# Designing a minibinder for a Lunatimonas response regulator

The target is a DNA-binding response regulator/sensor histidine kinase from Lunatimonas, possibly a single domain of it.

Target sequence: MQKILLAEDDKGANLMVSKVLTSKGLQVLSAFNGQEAIELFDSNQIDLVITDIMMPIVDGIELLDYIRSTPAKGHVPIIGFSAGNKEKIFERLKINQFDLFFEKPVDLKNLAAKVFELL

Starting binder: MERLRRLAREFFEEIEALAAREGGPPGEPPTEIDLSGLGIWFSSEMVVVDVPIVTADGRRARYRVRFTDPELAEEASRRAIAVRREARRLAQ

Here is the predicted structure of the unmutated complex.
């Protein structure tokens, strides 16, 4: 069973995305901030990461940079999503990049389809 | 690697061709194309494909194309996802 790490600090949004993905046969490990996401990433075999950009403590771009710098695990697919300004997000993305990025509001059917394309 | 470079050039030309069908501009001629930094961005109105390149004079640049036609947007995103997957296979 493939494991998805979902980092999203809004509990309602986290549950909603998790329910859609689990209904399609994926195991979802939920993190509610970037530090929790790092801990789950380090302690599990994660097949794909989904992260919001705007999160407390460790944000989604910091999480991206952490994962990309992790030996043996740095190539895991990462999907980012945010309501924020895409130009400002692009400016912060130096050498690392999300595999896909979605502006909110996110079509959950399209998100799920893209998850399976990346797995 | 020669195979990776060929893949990147073919992809760049494909995205340019799709952009032209929507009236978009060609990219600056690249000497290097970085598929590992390839960006694919989805919104309710468009798909953006963002290709990091090095130009002939050595400058780092990005070829960023916005696709608003749903058919072209779907094709562009499919090709970008596929090329990144193949590039990762060839590199590792």
């Amino acid at each position: 069973m493939q494991k998805i790490l979902l980092a999203e600090d809004d509990k309602g949004a986290n549950l909603m995305v998790s329910k859609v993905l689990t209904s399609k046969g994926l195991q979802v490990l939920s993190a509610f901030n970037g530090q929790e996401a790092i801990e789950l990433f380090d302690s599990n075999q994660i097949d794909l990461v989904i992260t919001d950009i705007m999160m407390p403590i460790v944000d989604g771009i910091e999480l991206l940079d952490y994962i990309r710098s992790t030996p043996a695990k740095g190539h895991v697919p990462i999907i980012g999503f945010s309501a924020g300004n895409k130009e400002k997000i692009f400016e912060r993305l130096k050498i690392n990049q999300f595999d896909l990025f979605f502006e909110k509001p996110v079509d959950l059917k399209n998100l799920a389809a893209k998850v399976f394309e990346l797995l | 690697m020669e195979r990776l470079r060929r893949l990147a050039r073919e992809f760049f030309e494909e995205i340019e061709a799709l952009a032209a069908r929507e009236g978009g501009p060609p990219g600056e001629p690249p000497t290097e194309i970085d598929l590992s930094g390839l960006g694919i961005w989805f919104s309710s109105e468009m798909v953006v494909v963002d290709v990091p390149i090095v130009t002939a004079d050595g400058r780092r640049a990005r070829y960023r194309v916005r696709f608003t036609d749903p058919e072209l947007a779907e094709e562009a995103s499919r090709r970008a996802i596929a090329v990144r997957r193949e590039a990762r296979r060839l590199a590792q």

All structures and binding effects here are computed predictions, and none has been measured.

## Step 1: F42L, I81M

With F42L and I81M, the binder is predicted to bind about as well as before. On the binder's second strand, leucine keeps phenylalanine's contacts with target L100, F102 and K114, and its backbone hydrogen bonds to F101 and E103. On the second helix, methionine trades target L100 for L118. Both sites seem to tolerate another hydrophobic side chain. The starting binder remains the working design.

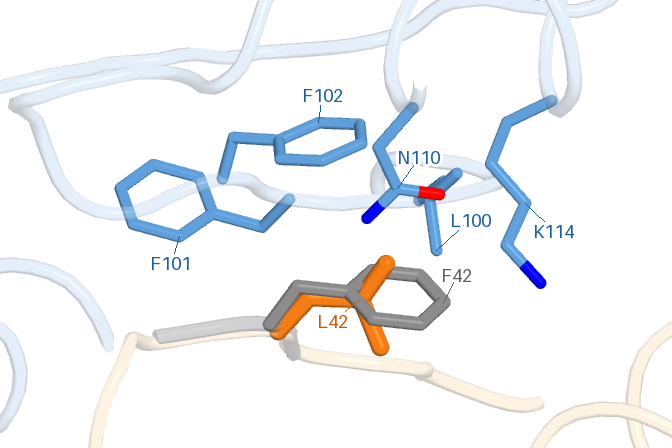
F42L near target L100, F102 and K114, with the old side chain gray, the new one orange and target residues blue. The close-ups each come from a single predicted structure, whose polar contacts are dashed; the text counts only contacts that most of the models share.

## Step 2: I40W, W41F, I81V

Following I40W, W41F and I81V, the target is expected to be bound far more weakly. Binder I40 and I81 both rested against target L100, while W41 covered K86, F90, F101 and E103. The variant cannot be placed reliably, so crowding by tryptophan at 40 is only a guess. The changes are dropped.

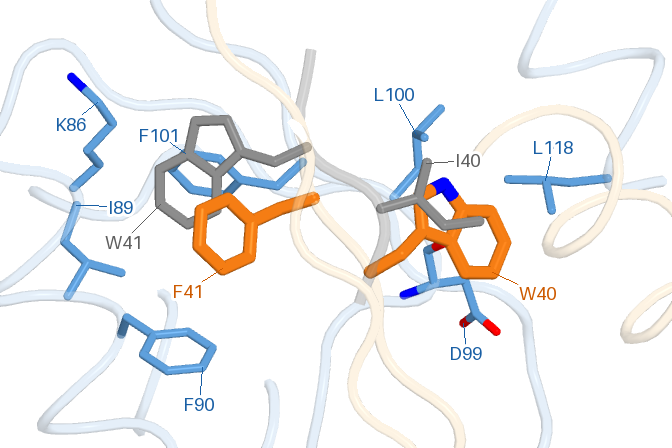
I40W and W41F with target K86, F90, L100 and F101.

## Step 3: W41L, F42D

The W41L, F42D variant underperforms the working design in predicted binding, and no dependable complex emerges. Aspartate puts a charge where the binder's ring met target L100 and F102, a plausible cost, though the smaller residue at 41 is not tested separately. The variant is set aside.

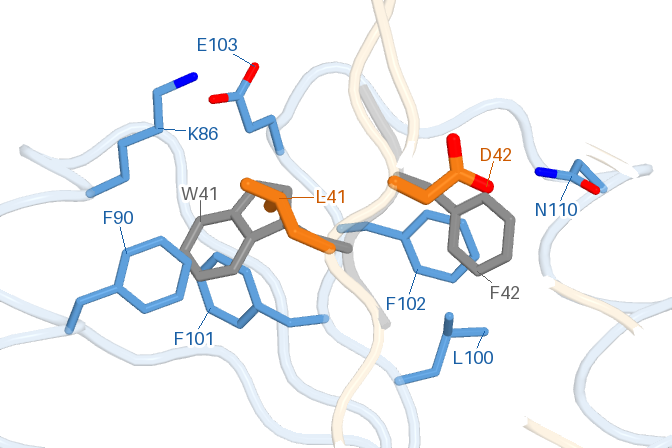
W41L and F42D with target F90, L100, F101 and F102.

## Step 4: R84H, R88E

When you put R84H and R88E into the binder's second helix, predicted affinity falls. Both arginines formed salt bridges with target D99. The new arrangement is uncertain, but glutamate could repel D99, even though it removes a positive charge near target R68. Neither change is kept.

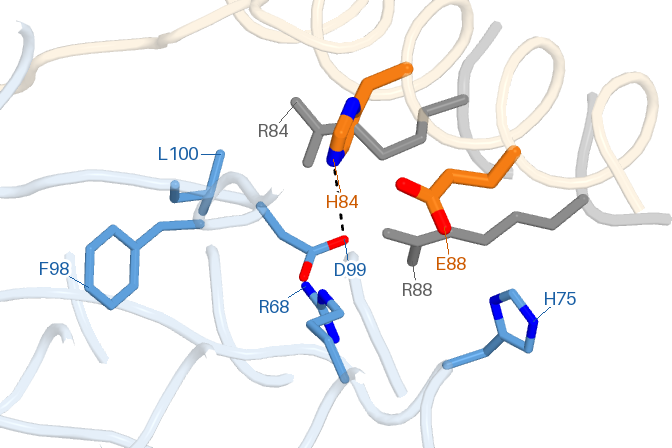
R84H and R88E with target R68, H75 and D99.

## Step 5: G39R, W41L

For G39R with W41L, the affinity prediction moves sharply up. Binder G39 only grazed target Q97. Arginine reaches further, lying against target F90 and hydrogen bonding to its backbone and to Q97. Leucine at 41 retains only F90 from tryptophan's broad footprint.

Arginine's long stem and polar tip seem well suited to this mixed surface, and the smaller neighbour may give it room, but the credit belongs to the pair. This becomes the working design.

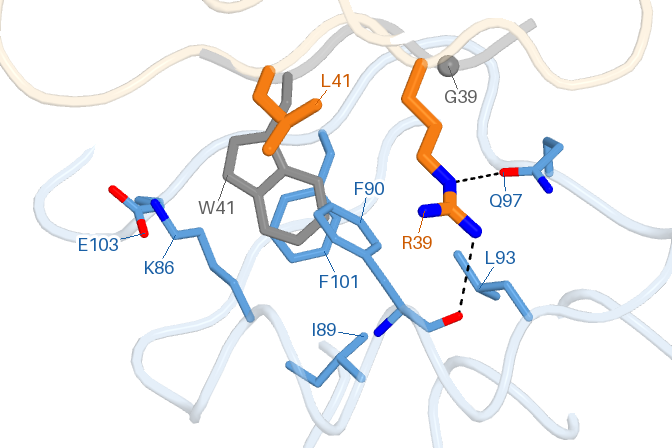
G39R and W41L with target K86, F90, Q97 and F101.

## Step 6: R39V, R78Y

In the R39V, R78Y variant, modelled binding is far weaker than in the working design. Valine's side chain cannot supply arginine's hydrogen bonds to target F90 and Q97, whereas binder R78 only brushed K114 and E117. That makes position 39 the likelier cause, although there is no trustworthy structure to check. Both arginines stay.

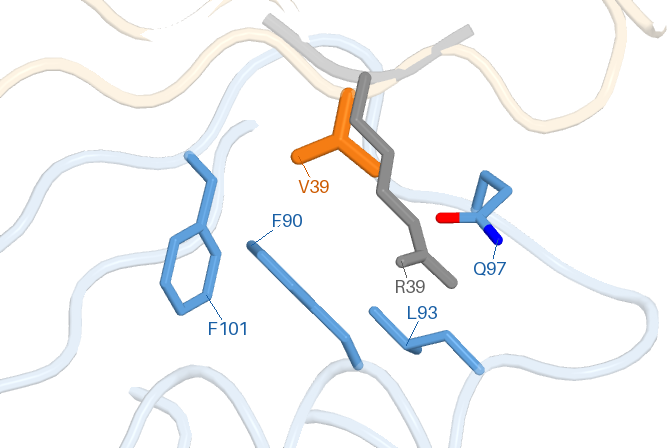
R39V with target F90, L93, Q97 and F101.

## Step 7: I40V, M46G, R84L

As for I40V, M46G and R84L, the binder ends up with better predicted binding. Valine preserves the contact with target L100 and the backbone bond to F101. Position 46 makes no lasting contact either way. Leucine at 84 still touches target D99 but gives up the salt bridge and hydrogen bond.

Elsewhere, binder I81 gains target K114, R85 bonds to the backbone of L119, and R88 meets H75 while losing its proximity to target R68. The helix may be settling more comfortably. All three changes are carried forward.

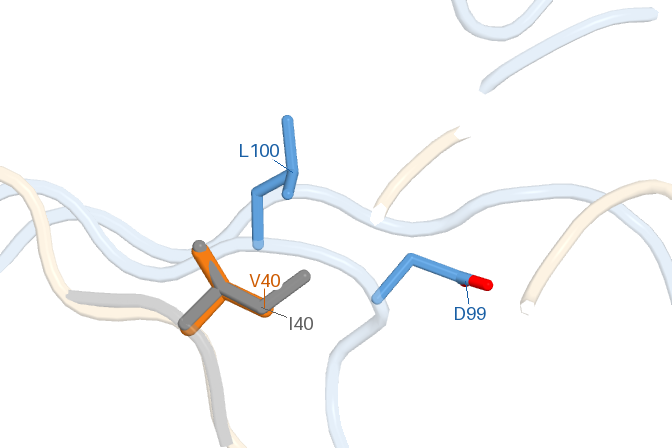
I40V with target D99 and L100.

## Step 8: F42D, S77D

Following F42D and S77D, predicted binding drops far below the working design's. Binder F42 loses its hydrophobic ring, and S77, which hydrogen bonded to target K114, becomes acidic. Aspartate might pair with that lysine, but no credible binding mode appears to show it. The variant is rejected.

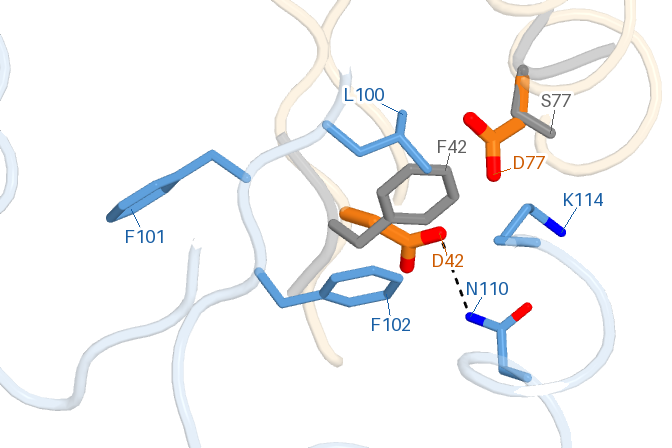
F42D and S77D with target L100, F102 and K114.

## Step 9: L41I, I81P, R88V

The L41I, I81P, R88V variant falls well short of the working design in computed binding. Isoleucine at 41 exchanges target K86 for F90. Proline at 81 loses target K114 and E117, and valine at 88 loses H75, P77 and the D99 salt bridge.

Binder L84 also leaves target D99, and R85 releases the L119 backbone. Proline lacks the amide hydrogen a helix needs, so distortion could explain these wider losses. Nothing is kept.

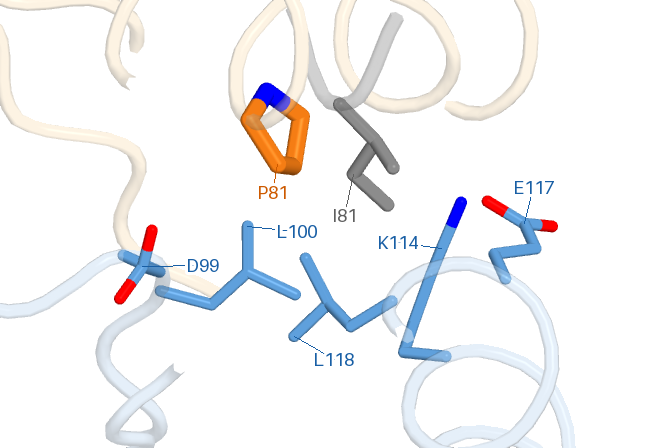
I81P with target L100, K114, E117 and L118.

## Step 10: R39T, I81Q

Put R39T and I81Q into the binder, and expected affinity falls steeply. Threonine is probably too short to bridge target F90 and Q97, and glutamine brings a polar group to L100 and L118. Either could matter, as the variant's placement is unresolved. The working design stands.

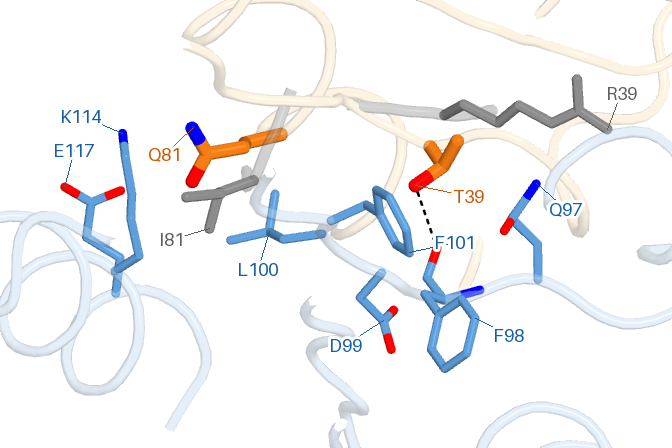
R39T and I81Q with target Q97, L100, K114 and E117.

## Step 11: E71A, A87L

With E71A and A87L, the affinity forecast goes up. Neither position, both on the binder's second helix, touches the target steadily before or after. Binder A91 gains contact with target H75, while R88 loses its salt bridge to D99. These contacts do not really explain the gain, which may be an indirect effect on the helix. Both changes join the working design.

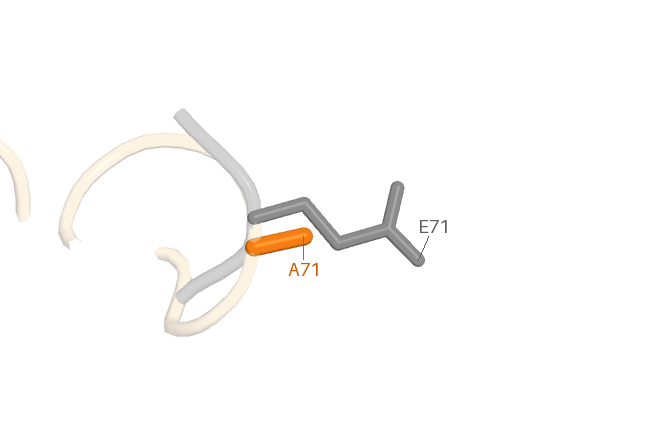
E71A, with no target residue close enough to be drawn.

## Step 12: R39F, F42E

In the R39F, F42E variant, the predicted association is much weaker. Phenylalanine at 39 touches target F101 but abandons F90 and Q97. Glutamate at 42 keeps the backbone pairing and F102, and hydrogen bonds to target N110, yet loses L100 and K114. Binder Q92 also replaces A91 against target H75. The new contacts apparently cannot repay the losses, and the variant is discarded.

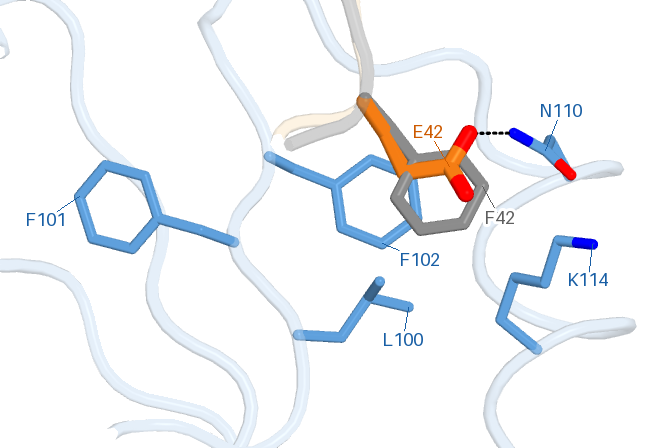
F42E with target L100, F102, N110 and K114.

## Step 13: S43N, R64L

As for S43N and R64L, modelled binding ends up about where it was. Asparagine adds a hydrogen bond to target E103, which serine simply touched, while binder L41 loses target K86. Position 64, on the fourth strand, has no stable contact in either form here. An extra hydrogen bond need not bring a net gain, perhaps because it replaces bonds to water. The working design is unchanged.

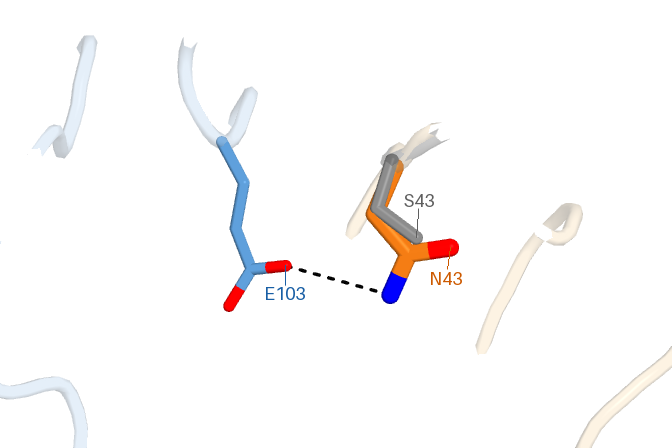
S43N with target E103.

## Step 14: F42D, E74D

Following F42D and E74D, the target is predicted to be held far less well. Aspartate at 42 retains the backbone pairing and F102 and bonds to target N110, but loses L100 and K114. At 74, the shorter acid keeps the salt bridge to target K114 and no longer sits near E117.

Binder S77 also loses its bond to K114, and I81 leaves L100. Every variant with an acid at 42 has fared worse, which suggests that hydrophobic cover matters there, though none isolates it. Both changes are dropped.

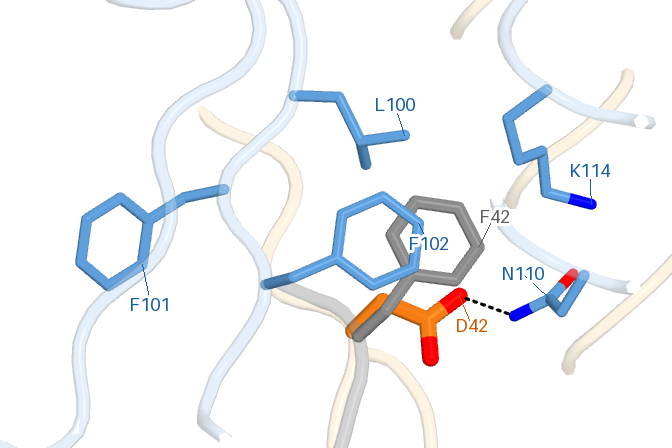
F42D with target L100, F102, N110 and K114.

## Step 15: S77H, L84I, R85Q

The S77H, L84I, R85Q variant's predicted binding lags far behind the working design's. Binder S77 bonded to target K114, L84 touched D99, and R85 bonded to the backbone of E117, L118 and L119. Glutamine is shorter and uncharged, so it may fail to grip that end of the target's helix. Without a reliable complex, the cause stays open. The variant is not adopted.

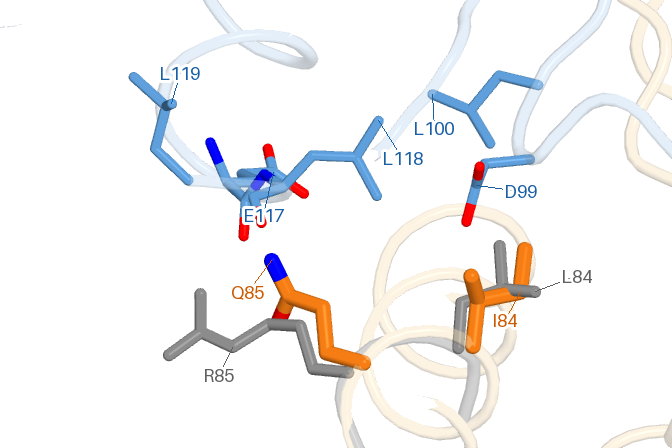
L84I and R85Q, laid onto the earlier design's pose, with target D99, E117, L118 and L119.

## Step 16: L41F, R88K

When L41F and R88K go into the binder, computed affinity declines. Phenylalanine adds target F90 to its contacts, while binder R39 shifts onto F101 and loses its bond to the F90 backbone, hinting at competition for space.

Lysine at 88 bonds to the backbone of target H75 and forms a salt bridge with D99, but leaves P77 and L118 and approaches the like charge of target R68. Binder A91 loses H75 too. Neither change is kept.

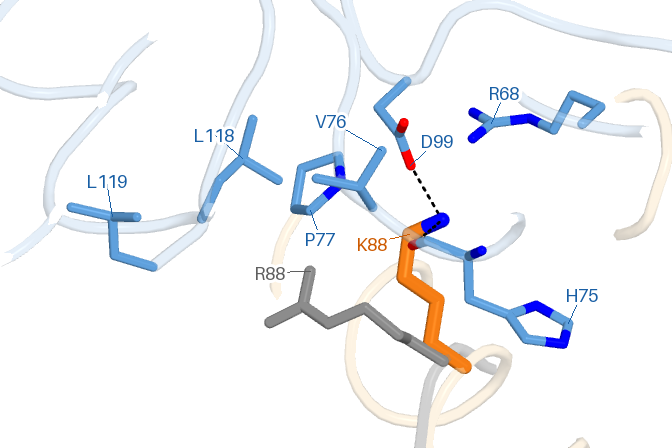
R88K with target R68, H75, P77, D99 and L118.

## The final design

The best design comes from step 11 and carries G39R, I40V, W41L, M46G, E71A, R84L and A87L. It is predicted to bind far better than the start, with a confidently modelled interface.

Final binder: MERLRRLAREFFEEIEALAAREGGPPGEPPTEIDLSGLRVLFSSEGVVVDVPIVTADGRRARYRVRFTDPALAEEASRRAIAVLRELRRLAQ

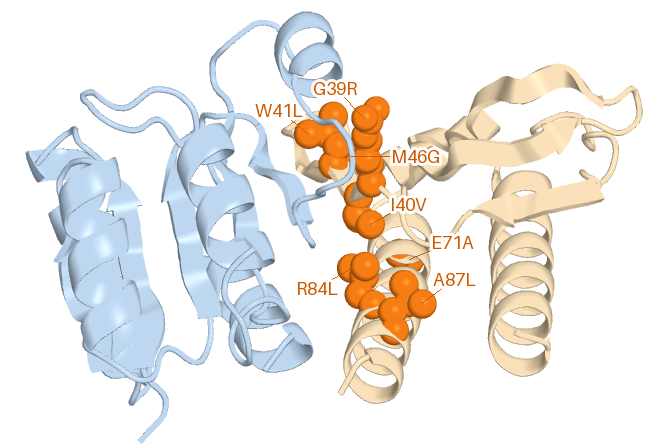
The whole final complex, with the target pale blue, the binder pale orange and side chains that differ from the start as orange spheres.

## What this target wants

The predictions favor a binder strand whose backbone pairs with target F101 and E103. Along it, they favor arginine at 39 reaching target F90 and Q97, modest aliphatic residues at 40 and 41, and phenylalanine or leucine at 42 covering L100 and F102.

On the binder's helix, they favor E74 and S77 facing target K114, isoleucine or methionine at 81, and leucine at 84. Arginines at 85 and 88 reach the backbone at the target's C-terminal end, with R88 and A91 lying against target H75. Salt bridges to target D99 appear dispensable.

The predictions argue against acids at 42, proline or glutamine at 81, and replacing the arginines at 39, 85 or 88. Because every change was made alongside others, these preferences remain inferences.